# Side-chain changes in a minibinder against a macro domain protein

The target is a macro domain-containing protein from Myxococcota.

Target sequence: MRLSTFVGSLVDQALGAHAIVNASNPHVGLGSGVSGAIRAACGGAAFQTEVRRAWEDAFDEPLEAGDCLVTGAGTARAFRWVLHVPAVDYTARDPETGGSSGPARTQACAAAALEEAGALAEAHGLVGRFVLGFPLLGAGHGGLGEVASAAAMMRAFVDAPVGVWEVRVAVLEERLARLVEHAAERFGLR

Starting binder sequence: MKDFDPDNPTEVDKEILAALKEEGADDLSPEQLKAAVNTLKQFADAPELFPFLADLMKFYLEDMQ

This is the structural model for those sequences.
Amino acid sequence: MRLSTFVGSLVDQALGAHAIVNASNPHVGLGSGVSGAIRAACGGAAFQTEVRRAWEDAFDEPLEAGDCLVTGAGTARAFRWVLHVPAVDYTARDPETGGSSGPARTQACAAAALEEAGALAEAHGLVGRFVLGFPLLGAGHGGLGEVASAAAMMRAFVDAPVGVWEVRVAVLEERLARLVEHAAERFGLR
Amino acid sequence: MKDFDPDNPTEVDKEILAALKEEGADDLSPEQLKAAVNTLKQFADAPELFPFLADLMKFYLEDMQ
Repeated sequence: MRLSTFVGSLVDQALGAHAIVNASNPHVGLGSGVSGAIRAACGGAAFQTEVRRAWEDAFDEPLEAGDCLVTGAGTARAFRWVLHVPAVDYTARDPETGGSSGPARTQACAAAALEEAGALAEAHGLVGRFVLGFPLLGAGHGGLGEVASAAAMMRAFVDAPVGVWEVRVAVLEERLARLVEHAAERFGLR
Repeated sequence: MKDFDPDNPTEVDKEILAALKEEGADDLSPEQLKAAVNTLKQFADAPELFPFLADLMKFYLEDMQ
């Protein structure tokens, strides 16, 4: 598996991903941040309705770390699938950070998205060509949340299944791209 | 997990401090040091990663400047 960075929006066509990962909540509400950008790119309220129906059809409970909901992309043409993972849970407390996210949750969410992407690549004849787009999952406010997020994601990426050819990490600042690239080098992914 | 107390570090805190020193990230302000230790101990399940995490932390803090 290859890793690269992209300075720009996760939903930008220039990212060139077959699927993108949504940093979601357990109920897959497409409210703000990454989820809000995805909703807008994929058709707004109609896409939110499609996602909720897909969630209700596939799951009996709110998503947990390790779950991944696969949907189409609504009206978007830049990518084919959205992989929704519960990277943020406002009702949960991470004992290490006291926040609604943490590195264990981030790692589990990244791993779940990678497993599902591998299955999509096999089902759609894209093994060795599948590109999966990630945001920085679970990066919080203040402190060093981006460092923890990058490290936790690298722990998942080193065990990526066969079928995912490339992961592209979309960030909005060149500084964050440098962080991710440095982490990837140290984890042996570049 | 307990916030880093520089006057009463845990064994995990000491291990992280040693990794930060070895990677040359031991000239941090008290506030930066607390943030760094608290961040890295979230990975206490994998202490073999502390050298890599310390390097990544140093890189990030230096690049913020």

Every structure and every effect on binding described here is a computed prediction, not a laboratory measurement.

## Helices 2 and 3 of the binder

Trial 1 applies Q42F/F43I to the starting sequence, which serves as the working design. Binder Gln42 rests against target Thr97 and Pro103, while binder Phe43 covers target Pro103, Ala148, Ala151, Ala152 and Arg155. The pair is predicted to be severely damaging and is dropped. No reliable bound arrangement emerges. Isoleucine may be too short to cover the alanine-rich patch as a ring does, but either change could be responsible.

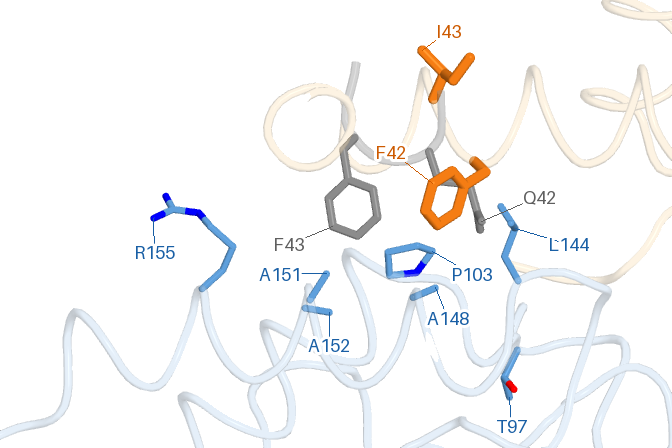
Q42F/F43I, with old side chains in gray, new ones in orange and target residues, including Thr97, Pro103, Ala151 and Arg155, in blue. Throughout, dashed lines are the polar contacts of just the one model drawn; the description keeps to bonds found in a majority of the models.

In trial 2, F43N/L56M replaces the same phenylalanine along with binder Leu56, which sits among target Val147, Leu179, His182 and Ala183. This variant ranks far lower than the working design. It too cannot be placed with confidence. A small polar asparagine seems a poor match for a largely nonpolar patch, although its effect cannot be separated from that of the methionine.

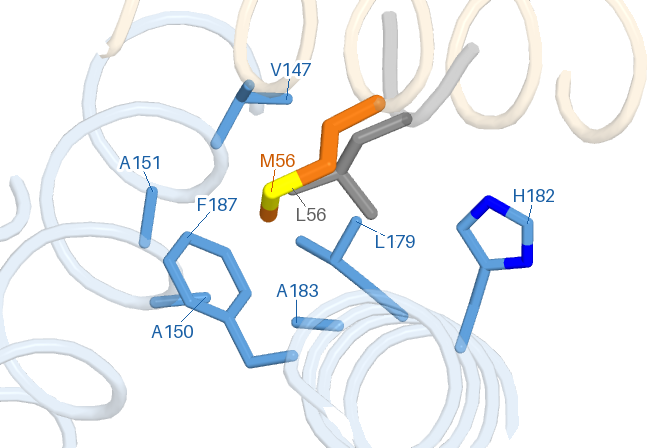
L56M among target Val147, Leu179, His182 and Ala183.

Trial 3 makes M64G near the end of binder helix 3, where the methionine only grazes target Arg175. Predicted affinity rises, and Gly64 enters the working design. Glycine is just as marginal a contact, but binder Tyr60 now lies against target Arg175 and Leu176 and gives up its hydrogen bond to target Glu146. Removing the long side chain may let the tyrosine settle differently, though that need not be the cause of the gain.

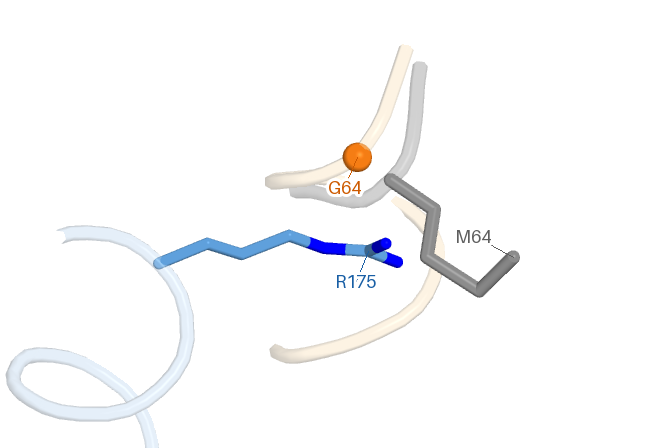
M64G beside target Arg175.

## The hydrophobic face of helix 3

Trial 4, L56H, alters only the binder leucine that nestles between target Val147 and the helix bearing His182 and Ala183. The result is a much poorer predicted binder, so Leu56 stays. The model finds no convincing way to dock the variant. This site probably favors an aliphatic side chain, since burying histidine's polar ring is costly without suitable hydrogen-bond partners.

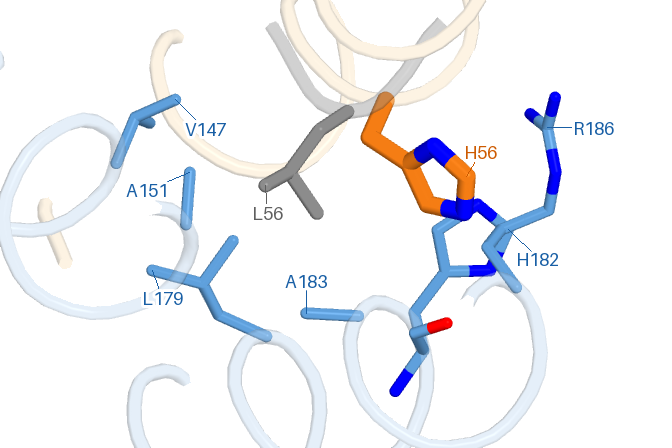
L56H laid onto the working design's pose, near target Val147, Leu179, His182 and Ala183.

One helical turn earlier, binder Phe52 leans on target Arg186, and trial 5 changes it with F52I. The change is predicted to be beneficial and is kept. Ile52 touches both Arg186 and Phe187 of the target. Contacts seen in the starting design also return: binder Asp45 forms a salt bridge with target Arg155, and binder Leu49 meets target Phe187. The more compact side chain may let this end of the helix sit closer.

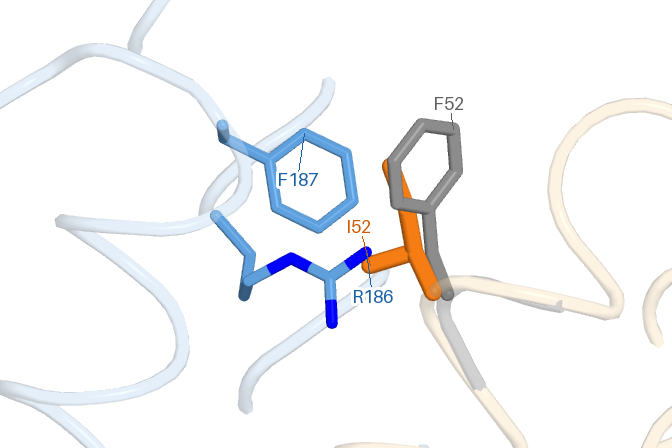
F52I with target Arg186 and Phe187.

## The C-terminal turns of helix 3

Trial 6, G64A, adds a methyl group where the binder's glycine brushes target Arg175. The change is predicted to be neutral, and Gly64 remains. Alanine hardly engages the arginine either. It usually stabilizes a helix better than glycine does, but that may count for little so near the chain's end.

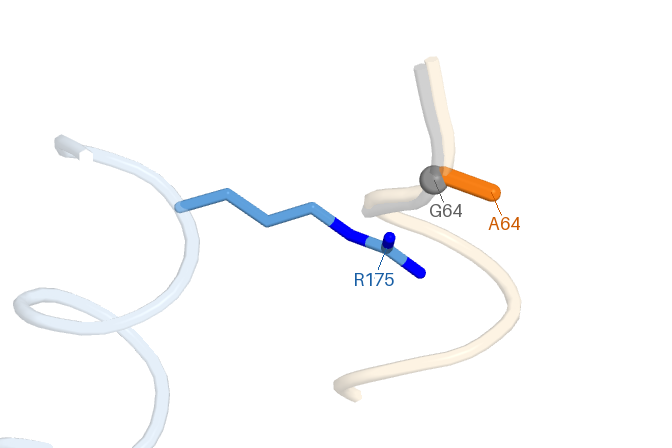
G64A beside target Arg175.

Binder Phe59 spreads across target Arg178, Leu179 and His182, and trial 7 replaces it through F59L. The variant ranks about level with the working design and is not adopted. Leu59 reaches only His182, while binder Asp63 gains a contact with target Arg175. Either the ring's wider contacts contribute little or the new contact offsets their loss.

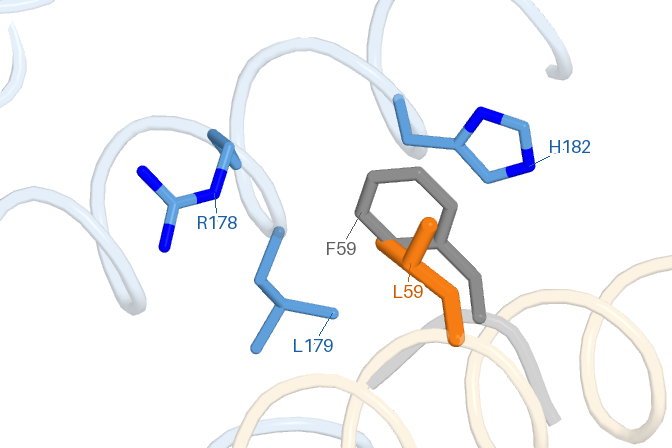
F59L with target Arg178, Leu179 and His182.

Trial 8 makes M57I, at a binder methionine that lies against target Leu144 and Val147. The variant is a better predicted binder and becomes the working design. Ile57 has the same partners, so the contacts alone do not explain the gain. A branched, less flexible side chain may fit them more snugly or lose less freedom on binding.

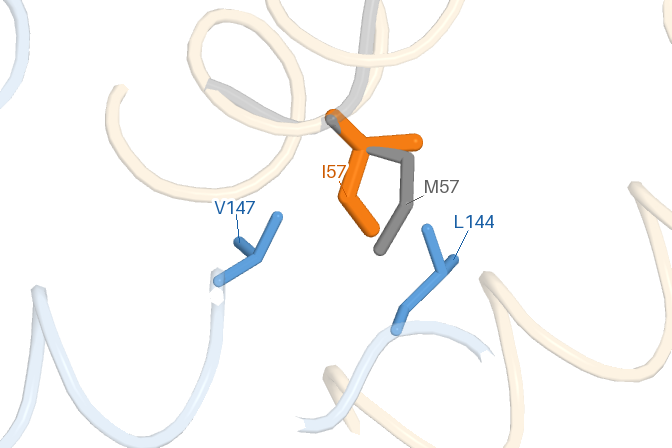
M57I against target Leu144 and Val147.

In trial 9, F59T puts a small polar residue in place of the binder ring that spans target Arg178, Leu179 and His182. Predicted affinity is essentially unchanged, and the working design keeps Phe59. Like leucine, threonine retains only His182, and binder Asp63 again meets target Arg175. The position appears not to require a large hydrophobic group.

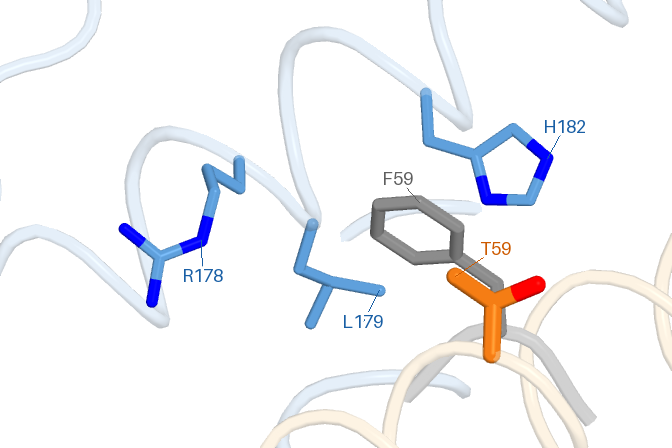
F59T with target Arg178, Leu179 and His182.

## Around target Leu144 and Val147

Trial 10 combines L56W/Y60Q. Binder Leu56 now contacts target Val147, His182 and Ala183. Binder Tyr60 lies among target Glu146, Val147, Arg175, Leu176 and Leu179, and shares a backbone hydrogen bond with Arg175. Predicted affinity falls steeply, and neither change is kept. Trp56 extends to target Ala151, Arg186 and Phe187, whereas Gln60 only touches Val147 and hydrogen-bonds to Glu146. Binder Ala35, Ile52 and Phe59 lose their contacts with target Leu144, Phe187 and Leu179, respectively. The bulky indole may wedge the surfaces apart, the missing tyrosine ring may leave a gap, or both.

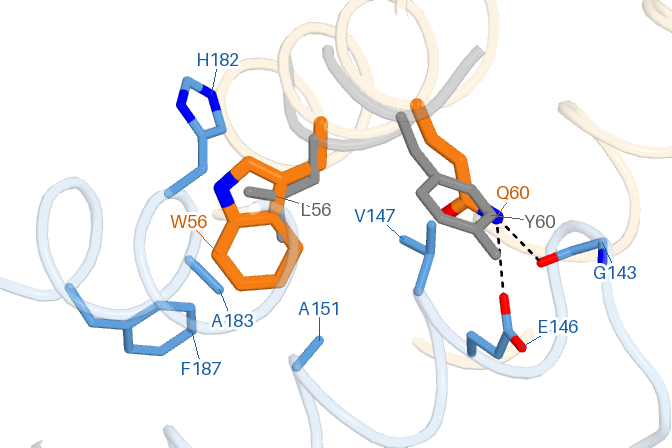
L56W/Y60Q near target Glu146, Val147, Ala151, His182 and Phe187.

Trial 11, A35S, adds a hydroxyl to an alanine of binder helix 2 that touches target Leu144. The change is predicted to be tolerated, with no advantage, and Ala35 is retained. Serine only skims Leu144, and binder Ile57 loses contact with target Val147. This part of the interface seems able to absorb a little loosening.

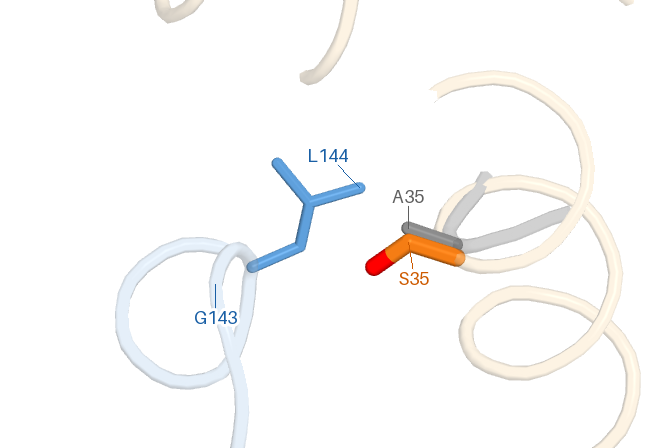
A35S beside target Gly143 and Leu144.

## Along the target helix from Arg175 to Ala183

Trial 12 tests F59Q, again at the binder phenylalanine covering target Arg178, Leu179 and His182. The ranking hardly moves, and the variant is set aside. Gln59 keeps the His182 contact, and binder Asp63 picks up target Arg175. Tolerance of an amide suggests that this position is partly exposed to solvent.

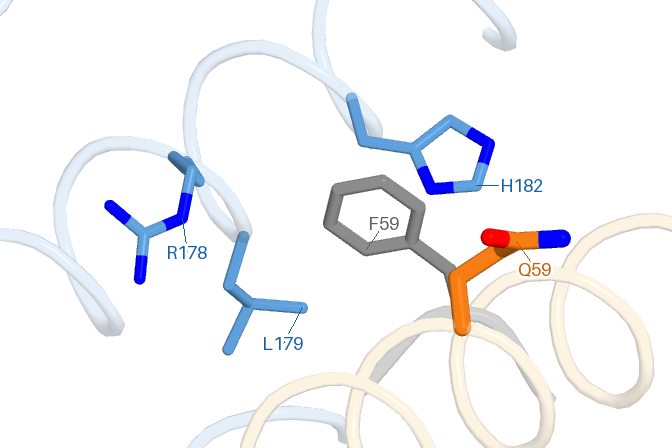
F59Q with target Arg178, Leu179 and His182.

With F59M, trial 13 offers those same target residues a flexible nonpolar chain in place of the ring. The effect is predicted to be neutral, leaving the working design as it is. Met59 touches target Leu179 and His182, binder Leu56 regains target Leu179, and binder Asp63 reaches target Arg175. Fuller packing than glutamine provides apparently brings no extra benefit here.

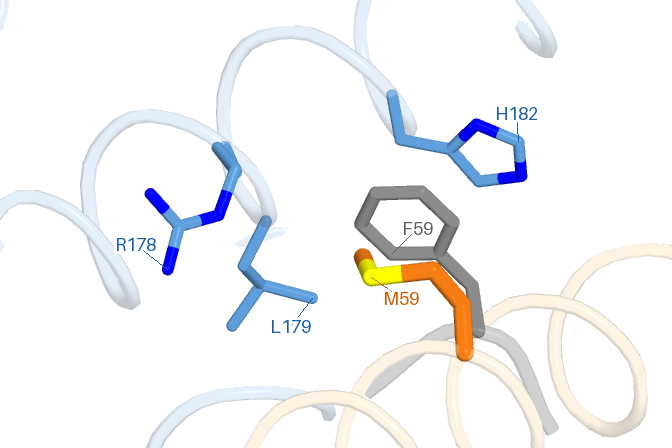
F59M with target Arg178, Leu179 and His182.

Trial 14 makes G64Q at the binder glycine on the fringe of target Arg175. The variant is neither a better nor a poorer predicted binder, so glycine stays. Gln64 scarcely meets the arginine. Binder Tyr60 trades its packing and backbone hydrogen bond with Arg175 for a hydrogen bond to target Glu146, and binder Ile57 parts from target Val147. The tyrosine seems to have alternative arrangements of similar worth.

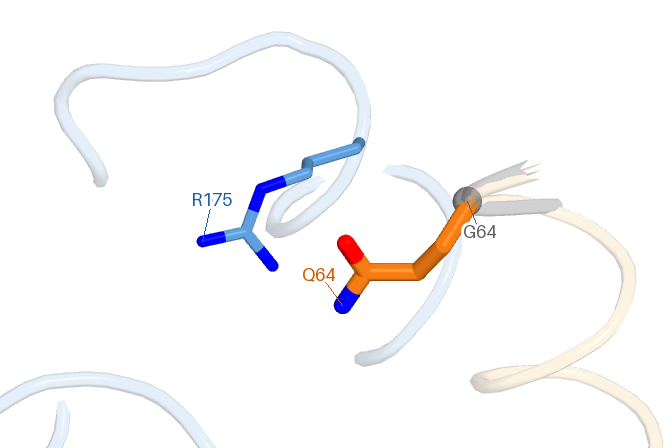
G64Q beside target Arg175.

Trial 15 pairs L40I/F59T. Leu40, in binder helix 2, has no consistent contact with the target, while binder Phe59 lies over target Arg178, Leu179 and His182. The combination is predicted to be advantageous, and both changes are carried forward. Ile40 likewise makes no lasting target contact, and Thr59 touches only His182. Binder Asp63 gains target Arg175, and binder Tyr60 loses its packing with target Glu146. Because F59T alone is neutral in the same background, the gain probably depends on Ile40, by itself or together with Thr59. The contacts do not show why, though altered packing within the binder is possible.

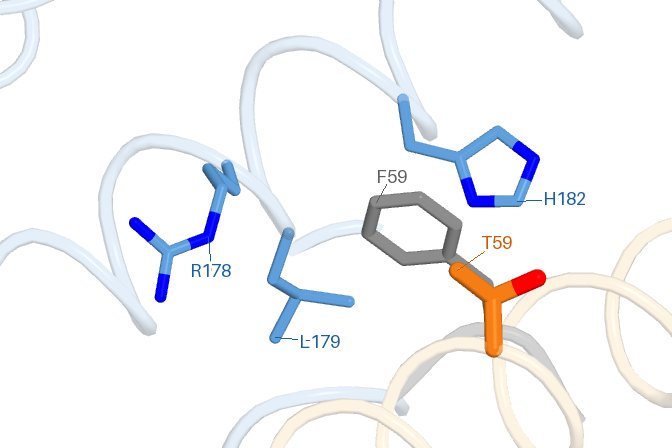
The F59T change of trial 15, with target Arg178, Leu179 and His182.

In trial 16, G64M restores the starting residue where the binder's glycine lightly touches target Arg175. Predicted affinity holds about steady, and Gly64 is retained. Met64 remains peripheral. Binder Tyr60 leaves Arg175 to pack against and hydrogen-bond with target Glu146, and binder Thr39 loses target Ala148. Glycine's advantage over methionine in trial 3 therefore seems to depend on the surrounding sequence.

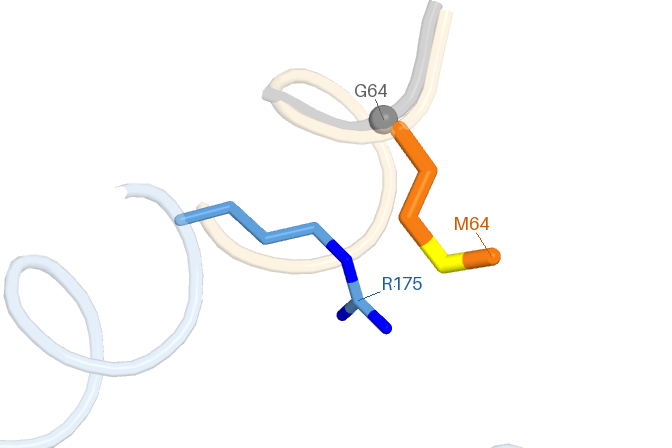
G64M beside target Arg175.

Trial 17, L56E, introduces a negative charge at the binder leucine enclosed by target Val147, His182 and Ala183. The change is predicted to be deleterious and is rejected. Glu56 still touches His182 and Ala183 and forms a hydrogen bond to the histidine, but it loses Val147, and binder Asp55 loses its own hydrogen bond to His182. Exchanging one hydrogen bond for another probably cannot repay the lost nonpolar contact and the partial burial of a carboxylate.

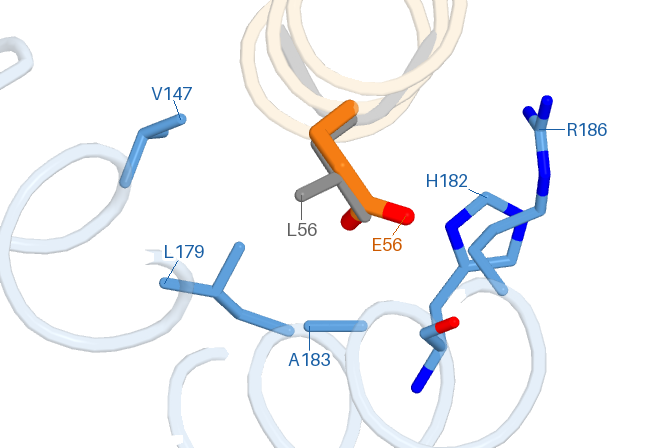
L56E among target Val147, His182, Ala183 and Arg186.

## What the target wants from a binder

The best design overall comes from trial 15. It carries L40I/F52I/M57I/F59T/M64G, ranks far higher than the starting design and has a confidently predicted interface.

Final binder sequence: MKDFDPDNPTEVDKEILAALKEEGADDLSPEQLKAAVNTIKQFADAPELFPILADLIKTYLEDGQ

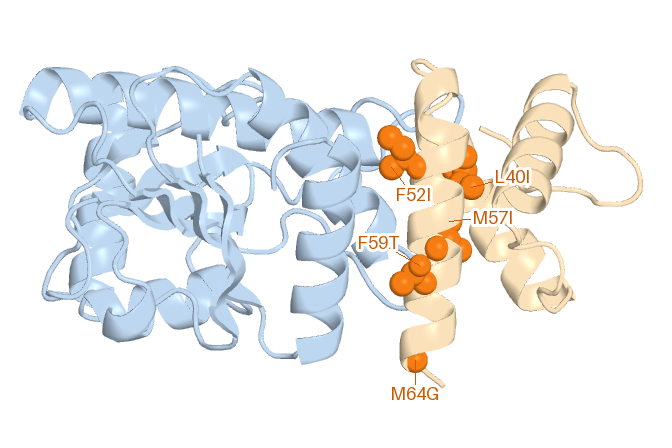
The final complex, with the target in pale blue, the binder in pale orange and side chains that differ from the start as orange spheres.

The predictions favor a closely fitted nonpolar center. The clearest preference is for leucine at binder position 56, against target Val147, His182 and Ala183. Binder Phe43 covers the target's Pro103 and alanine patch, and binder Tyr60 spans target Val147, Arg175, Leu176 and Leu179. Both rings appear worth keeping, although each is replaced only alongside another change. Isoleucine is favored over phenylalanine at binder position 52, facing target Arg186 and Phe187, and over methionine at 57, where it joins binder Ala35, Thr39 and Leu61 around target Leu144.

Around this center, binder Asp45, Asp55 and Asp63 form modelled salt bridges with target Arg155, Arg186 and Arg178, respectively, so acidic side chains seem suitable there, though no trial tests them. Binder positions 59 and 64 accept varied chemistry, position 35 tolerates serine, and Ile40 may help indirectly. The predictions argue against histidine or glutamate at binder position 56, and against paired changes that remove the ring at 43 or 60 while altering another interface residue.